Shaping an antibody against a helical face of a Coat F domain

A lone tyrosine stood out among the glutamines of the helical site on this target, a Coat F domain-containing protein from Paenibacillaceae. Tyrosine offers a broad ring for packing, whereas glutamine offers a short nonpolar stem and an amide that can donate and accept hydrogen bonds. All structures and mutational effects described here came from computation, and none was measured in the laboratory.

Target sequence: MPITAKELEYIADSMSNEDLLIKQCTAAAASCTNPQIQQVLLHQSQVHMQHYQALLNCLQQHQAIAPTQPQS

Starting antibody Fv: VH: EVQLVQSGAEVKKPGASVKVSCKASGYTFTSYISHWVRQAPGQGLEWIGGIFAAIDATVYRRKFQGRVTMTADTSTSTVYMELSSLRSEDTAVYYCARDNVNPILDVWGQGTLVTVSS VL: DVQVTQSPSSLSASVGDRVTITCRSSQSVLDSDGINLLSWYLHKPGKAPQLLIYEASNRASGVPDRFSGSGSGTDFTLTISSLQPEDFATYYCMQTGYTPWTFGQGTKVEIK

The two are predicted to dock like this:
Amino acid sequence: MPITAKELEYIADSMSNEDLLIKQCTAAAASCTNPQIQQVLLHQSQVHMQHYQALLNCLQQHQAIAPTQPQS
Amino acid sequence: EVQLVQSGAEVKKPGASVKVSCKASGYTFTSYISHWVRQAPGQGLEWIGGIFAAIDATVYRRKFQGRVTMTADTSTSTVYMELSSLRSEDTAVYYCARDNVNPILDVWGQGTLVTVSS
Amino acid sequence: DVQVTQSPSSLSASVGDRVTITCRSSQSVLDSDGINLLSWYLHKPGKAPQLLIYEASNRASGVPDRFSGSGSGTDFTLTISSLQPEDFATYYCMQTGYTPWTFGQGTKVEIK
Repeated sequence: MPITAKELEYIADSMSNEDLLIKQCTAAAASCTNPQIQQVLLHQSQVHMQHYQALLNCLQQHQAIAPTQPQS
Repeated sequence: EVQLVQSGAEVKKPGASVKVSCKASGYTFTSYISHWVRQAPGQGLEWIGGIFAAIDATVYRRKFQGRVTMTADTSTSTVYMELSSLRSEDTAVYYCARDNVNPILDVWGQGTLVTVSS
Repeated sequence: DVQVTQSPSSLSASVGDRVTITCRSSQSVLDSDGINLLSWYLHKPGKAPQLLIYEASNRASGVPDRFSGSGSGTDFTLTISSLQPEDFATYYCMQTGYTPWTFGQGTKVEIK
């Protein structure tokens, strides 16, 4: 069942946001000296990894990526 | 089918490192997070951490931070776990497992026995 | 860390018996969408663990309907309605609502 172009754009934007959050949380955890705050940041990184995986699976199940074309 | 096949048993001395491999087949490797879980003799299951190869992201249980490194080779669909500064209490069977979104560990490798003895 | 405690630690039962194992989490694992982030696994010596139940009550693919899960928040139950010879194993619950992910200590089900 194909997804629409609008749905594809939403999924791609959401995946980009999740990727950024994962990397920001992981980097902040690495520089953090407070163990309780570090644990919260690692937990948030884990949660966003799960969200990214869910979005990626949704995209792949629908196989809705349009063929790439030269810029029109 | 969906399979995770791990490398063979290892015997190590205290202070050494071990690297266990886990080769995935039957599914799109880069679409799933891989996790490592261990079981010491007579003990329960203990989660170590996970890796998402598609974005090169890792999360480790705090007690292993600094001693564990997880890596992936997407060309061979293989994840690795390296544990350094081994102690006798690291003797365990190490399992890799596939995360299926919810999260759950729906497919497991056969396990790799790592024995740390002087 | 969120503690997960199973009861009993072991039990002896006969084929055909109804078996009940409980799992208590020190923090609620019910997420904001109303999903319980609690799963159950079966583990036999020399074998990989096997997923039985996810989200507290959903059977994984291929799991017989004699296995059922219930509960919410902090208290969960795995029930085997009629124990079969292949069900003698150690059972673990796992919470994934908090990092680190944690397992219960296990419940060994032995033949009487």

Residues were numbered sequentially along each chain. At the start, heavy-chain I33 in CDR-H1 lay against target M49, Q50 and Q53, while heavy-chain F52 and I55 in CDR-H2 met the tyrosine, target Y52. In CDR-L3, light-chain T99 and W101 engaged target H43 and Q46, respectively. Each design was compared with the parent sequence, the best found up to that point.

The first design carried heavy-chain T30Y+V101I, and predicted binding was improved. In CDR-H3, the isoleucine covered target Q53 and A54 as the valine had, while heavy-chain position 30 traded a glancing contact with target L56 for one with Q60. The gains appeared nearby: heavy-chain S31 settled against target L56, and both it and heavy-chain Y32 hydrogen-bonded to target N57. CDR-H1 may therefore have been better seated, although neither mutation could be credited alone. Both were carried forward.

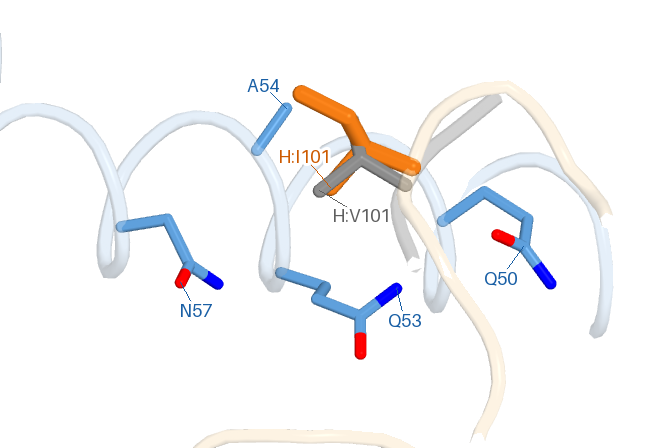
Heavy-chain V101I, with the old side chain in gray, the new one in orange, and target Q50, Q53, A54 and N57 in blue. Throughout, dashed lines are the polar contacts of just the one model drawn; only those that persist from model to model count as bonds in the text.

With heavy-chain G50E+D99F and light-chain G97S, the modelled interface improved greatly. Heavy-chain G50 had made no lasting contact, but the glutamate hydrogen-bonded to target Q46 and packed against Q46 and M49. Heavy-chain F99 gave up the aspartate's hydrogen bond to target Q50, lay across Q50 and Q53, and bonded to Q53 through its backbone. Light-chain S97 kept the backbone bond to target H43. The added packing and bonding probably outweighed the losses, which included the bonds to target N57. All three mutations entered the parent sequence.

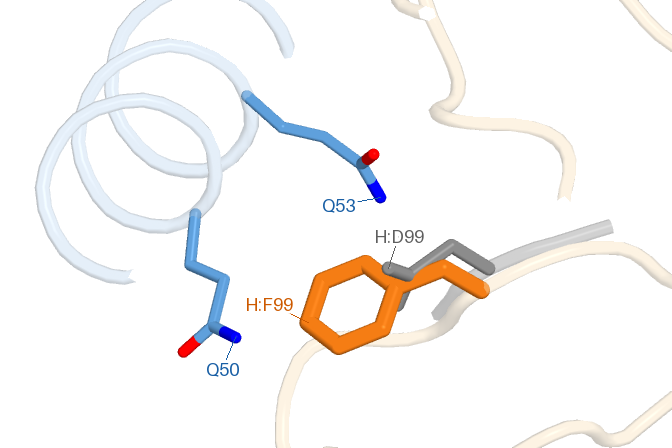
Heavy-chain D99F beside target Q50 and Q53.

Heavy-chain F99S with light-chain W101V was predicted to be severely damaging. The phenylalanine had covered target Q50 and Q53, and the tryptophan target Q46. The variant could not be placed reliably, plausibly because small side chains could not replace two rings resting on glutamines.

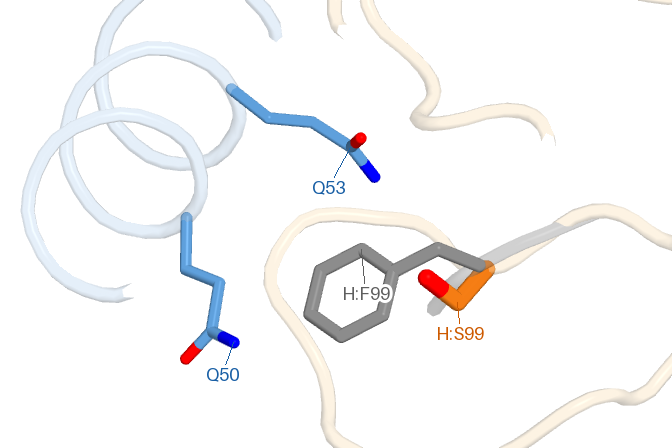
Heavy-chain F99S, laid onto the parent pose, with target Q50 and Q53.

Heavy-chain A57I made predicted binding much weaker. The alanine had touched target M49; the isoleucine also reached I22 and K23, but heavy-chain V59 lost its packing against target Q46. The branched side chain may have displaced CDR-H2, showing that reaching more residues need not mean a better fit.

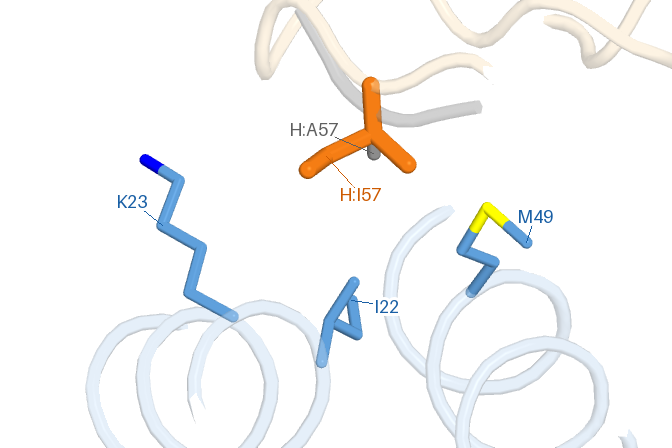
Heavy-chain A57I near target I22, K23 and M49.

The next design combined heavy-chain E50G with light-chain T99E, and the modelled interface deteriorated sharply. Both original residues had hydrogen-bonded to target Q46, and the threonine also to H43. No dependable pose emerged. Since the starting antibody had docked with glycine at heavy-chain position 50, that reversion alone was not an obvious explanation.

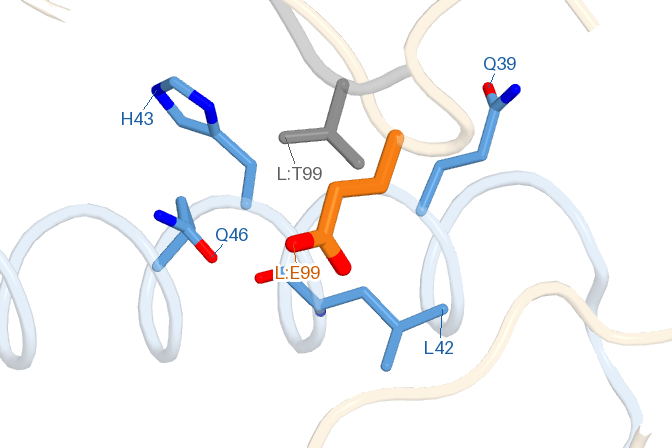
Light-chain T99E with target Q39, L42, H43 and Q46.

Heavy-chain S31G+Y32W+I33F was predicted to be very harmful. In the parent, this stretch of CDR-H1 followed the target helix from M49 to Q60, with the serine hydrogen-bonded to Q60. Removing that hydroxyl and enlarging the next two residues may have spoiled a close fit, but the variant's placement was too uncertain to tell.

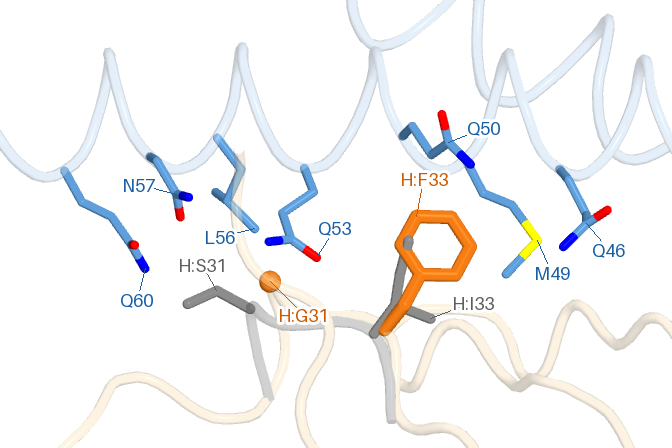
Heavy-chain I33F and S31G, laid onto the parent pose, along target M49, Q50, Q53, L56 and Q60.

For heavy-chain I33V+I51T+I101D, predicted binding was reduced. The antibody adopted another pose, with heavy-chain V33 on target L42 and Q46 instead of M49, Q50 and Q53. Heavy-chain D101 met target V47 instead of A54, and heavy-chain T51 lost a faint contact with target M49. Reduced hydrophobic bulk was a possible cause of the shift.

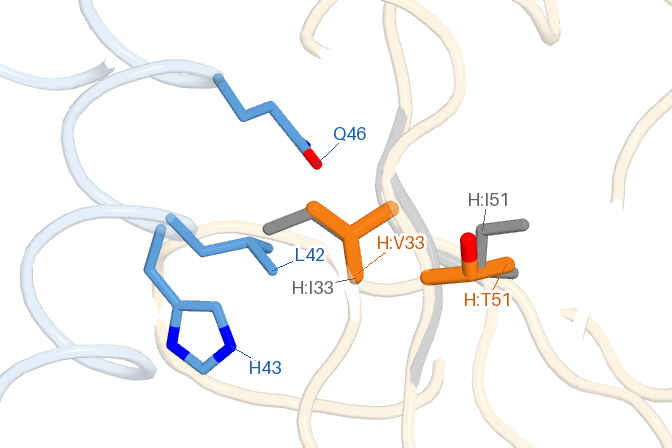
Heavy-chain I33V and I51T with target L42, H43 and Q46, the parent laid onto the new pose.

Light-chain W101Q, on its own, greatly reduced predicted binding. The tryptophan had rested against target Q46, and without it no convincing complex was found. A flexible amide apparently could not stand in for the broad, rigid indole, even opposite a polar residue.

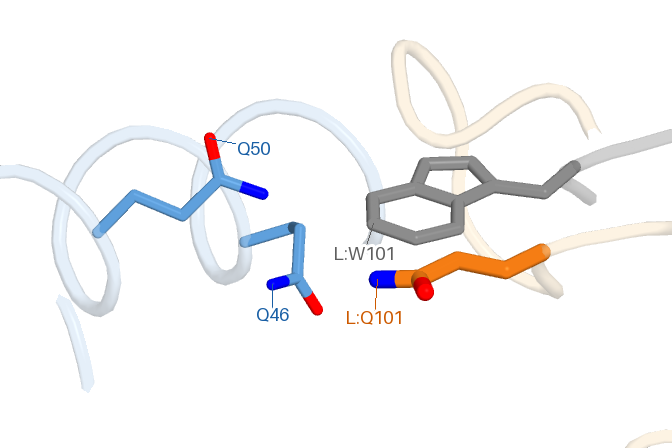
Light-chain W101Q beside target Q46 and Q50.

Heavy-chain E50G+F52Y was predicted to be highly damaging. It removed the glutamate that bonded to target Q46 and added a hydroxyl to a ring lying among target M49, Y52 and Q53. The two effects could not be separated, and there was no trustworthy pose to inspect.

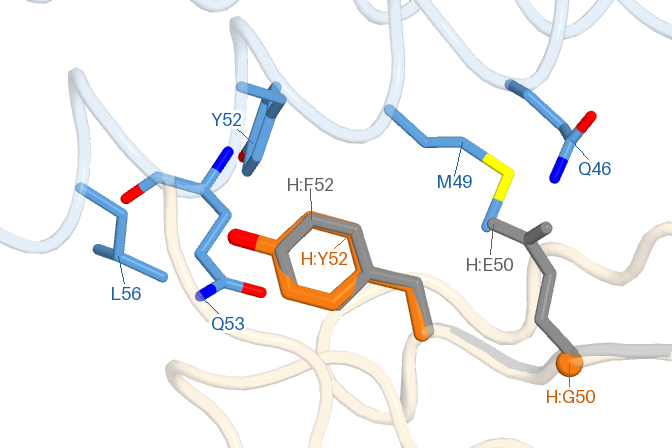
Heavy-chain F52Y and E50G, laid onto the parent pose, with target Q46, M49, Y52 and Q53.

Predicted binding was far weaker with heavy-chain E50R+P103S. The proline had only grazed target Q50, whereas the glutamate had fitted against Q46 and M49. The longer, oppositely charged arginine was thus the likelier cause, although losing proline could also have loosened CDR-H3. The variant's pose remained unresolved.

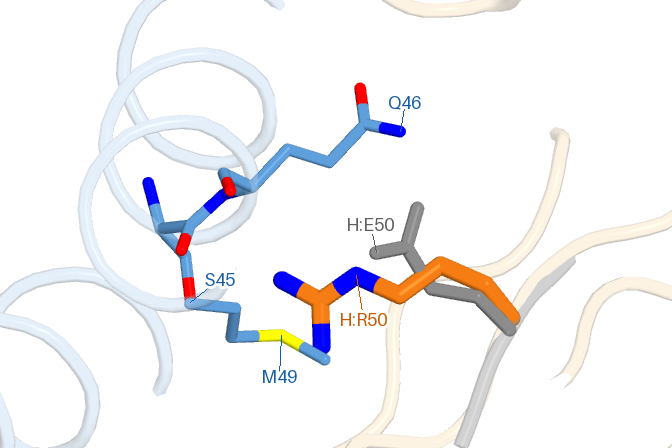
Heavy-chain E50R, laid onto the parent pose, with target S45, Q46 and M49.

Heavy-chain F52L was predicted to be advantageous. The phenylalanine had contacted target M49, Y52 and Q53, while the leucine kept only Y52. Heavy-chain V59 gained packing against target S45, and heavy-chain I55 lost it against target I22. The contacts alone did not explain the gain, though a smaller hydrophobic residue may have let the loop settle more comfortably. This design became the parent sequence.

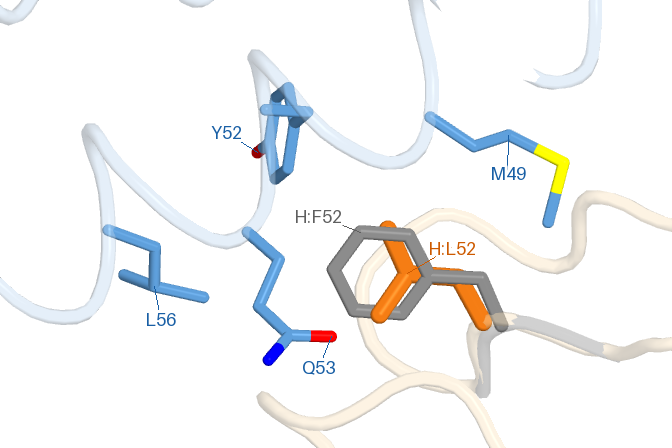
Heavy-chain F52L among target M49, Y52, Q53 and L56.

Heavy-chain F99Y left predicted binding essentially unchanged. Tyrosine preserved the packing on target Q50 and Q53 and the backbone bond to Q53, suggesting that the ring mattered and the hydroxyl added little. The parent sequence kept phenylalanine.

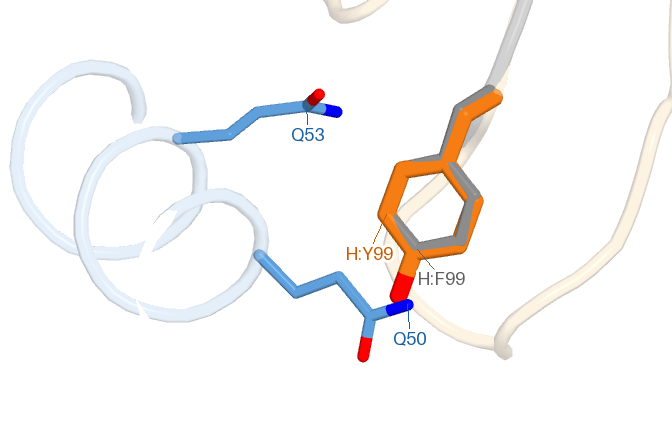
Heavy-chain F99Y beside target Q50 and Q53.

With heavy-chain T28L+D56Q, the modelled interface deteriorated markedly. The pose changed, and the leucine lay on target Q53 where the threonine had merely brushed Q60. Heavy-chain position 56 had no persistent target contact before or after, so the parent's contacts gave little explanation for so large an effect.

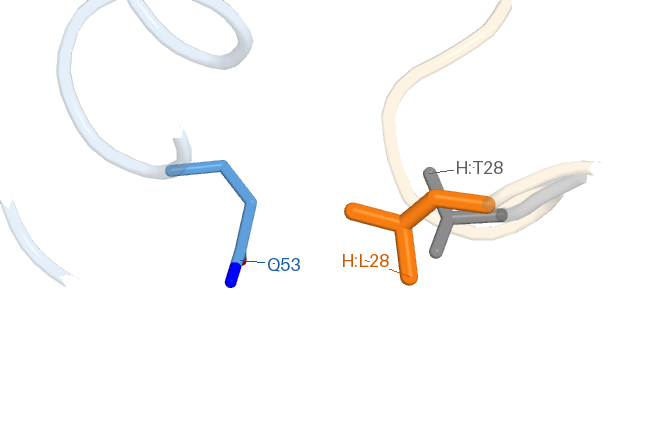
Heavy-chain T28L with target Q53, the parent laid onto the new pose.

Heavy-chain L52N was predicted to be very harmful. The antibody shifted, and the asparagine met target L42 and hydrogen-bonded to S45, in place of the leucine's contact with target Y52. Because the two side chains are similar in size, the result pointed to a need for nonpolar character here.

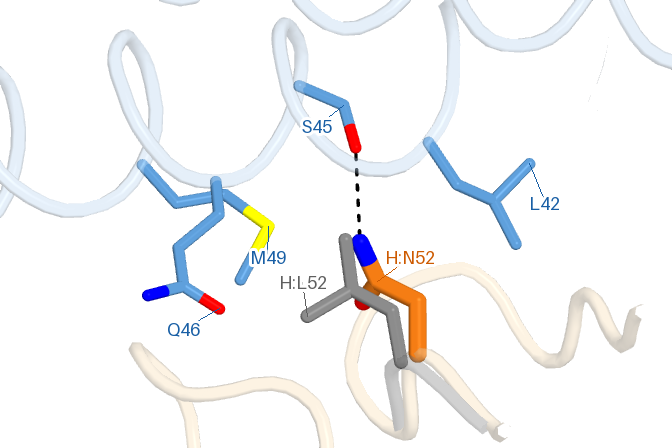
Heavy-chain L52N with target L42, S45, Q46 and M49, the parent laid onto the new pose.

Heavy-chain H35Y+A57I gave much weaker predicted binding and no reliable pose. The histidine had lain at the fringe of target Q46, and the alanine against M49. Heavy-chain A57I had already been unfavorable alone, so the tyrosine's own effect remained unknown, beyond its failure to rescue the design.

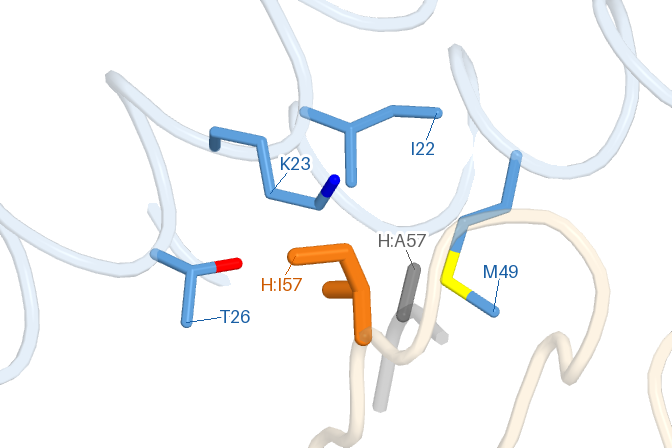
Heavy-chain A57I, laid onto the parent pose, with target I22, K23, T26 and M49.

Heavy-chain A54W+I55M was predicted to be severely damaging. The alanine had skimmed target Y52 and L56, while the isoleucine had packed against target D19 and Y52 and bonded through its backbone to K23. Tryptophan may have been too large for the space, but no credible complex was available to confirm this.

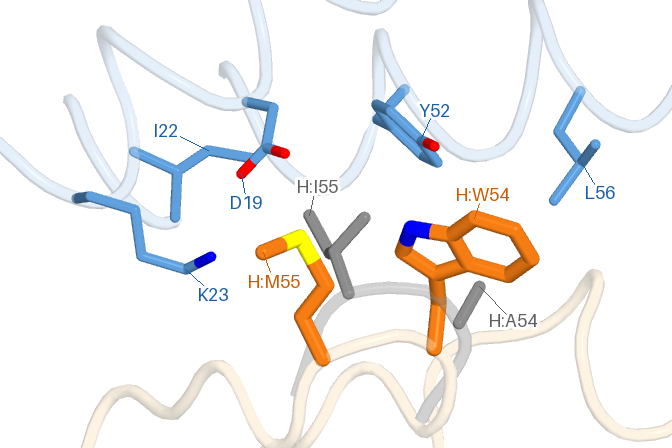
Heavy-chain I55M and A54W, laid onto the parent pose, with target D19, K23, Y52 and L56.

Heavy-chain S31E sharply reduced predicted binding. The serine had sat against target L56 and hydrogen-bonded to Q60, whereas the glutamate lay on M49 in a different pose. A long, charged side chain probably did not suit the serine's place beside a leucine.

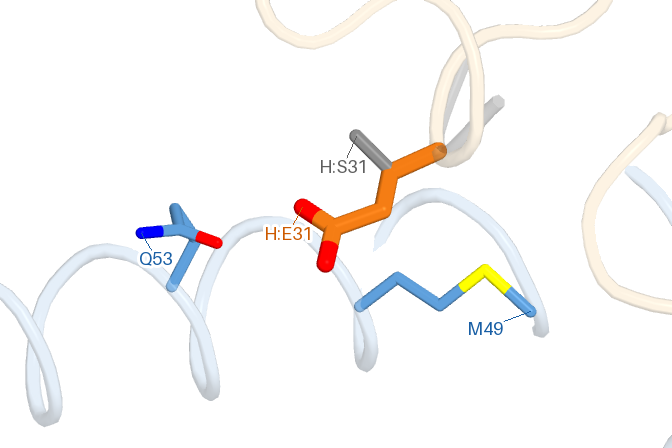
Heavy-chain S31E with target M49 and Q53, the parent laid onto the new pose.

The best design overall carried heavy-chain T30Y+G50E+F52L+D99F+V101I and light-chain G97S. Its predicted binding was far stronger than that of the starting antibody, and its interface was modelled with moderate confidence.

Final sequence: VH: EVQLVQSGAEVKKPGASVKVSCKASGYTFYSYISHWVRQAPGQGLEWIGEILAAIDATVYRRKFQGRVTMTADTSTSTVYMELSSLRSEDTAVYYCARFNINPILDVWGQGTLVTVSS VL: DVQVTQSPSSLSASVGDRVTITCRSSQSVLDSDGINLLSWYLHKPGKAPQLLIYEASNRASGVPDRFSGSGSGTDFTLTISSLQPEDFATYYCMQTSYTPWTFGQGTKVEIK

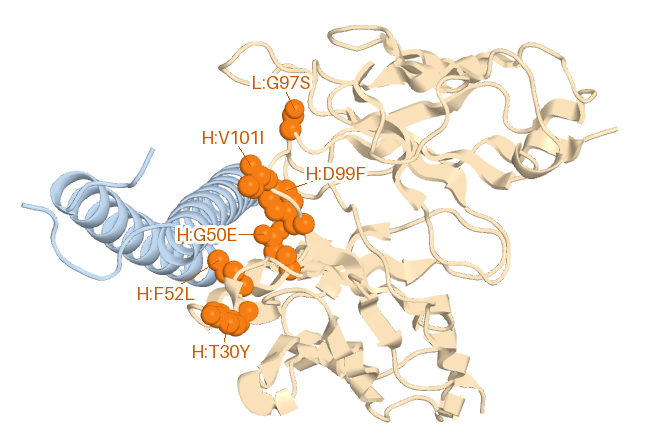
The whole final complex, with the target in pale blue, the antibody in pale orange, and side chains that differ from the start as orange spheres.

The predictions favored a binder that treated the target's glutamines as packing surfaces as well as hydrogen-bond partners. Around target Q46, they favored the large ring of light-chain W101, accompanied by polar heavy-chain E50 and light-chain T99, although only the tryptophan was tested alone. Over target Q50 and Q53, they favored phenylalanine or tyrosine at heavy-chain position 99 alongside hydrophobic heavy-chain I33. Target Y52 was best met by a medium-sized nonpolar residue, leucine, at heavy-chain position 52, with heavy-chain I55 nearby. Small residues were preferred at heavy-chain S31, facing target L56 and Q60, and heavy-chain A57, facing target M49. The clearest things to avoid were a polar amide at heavy-chain position 52 or light-chain position 101, branched bulk at heavy-chain position 57, and a long acidic side chain at heavy-chain position 31.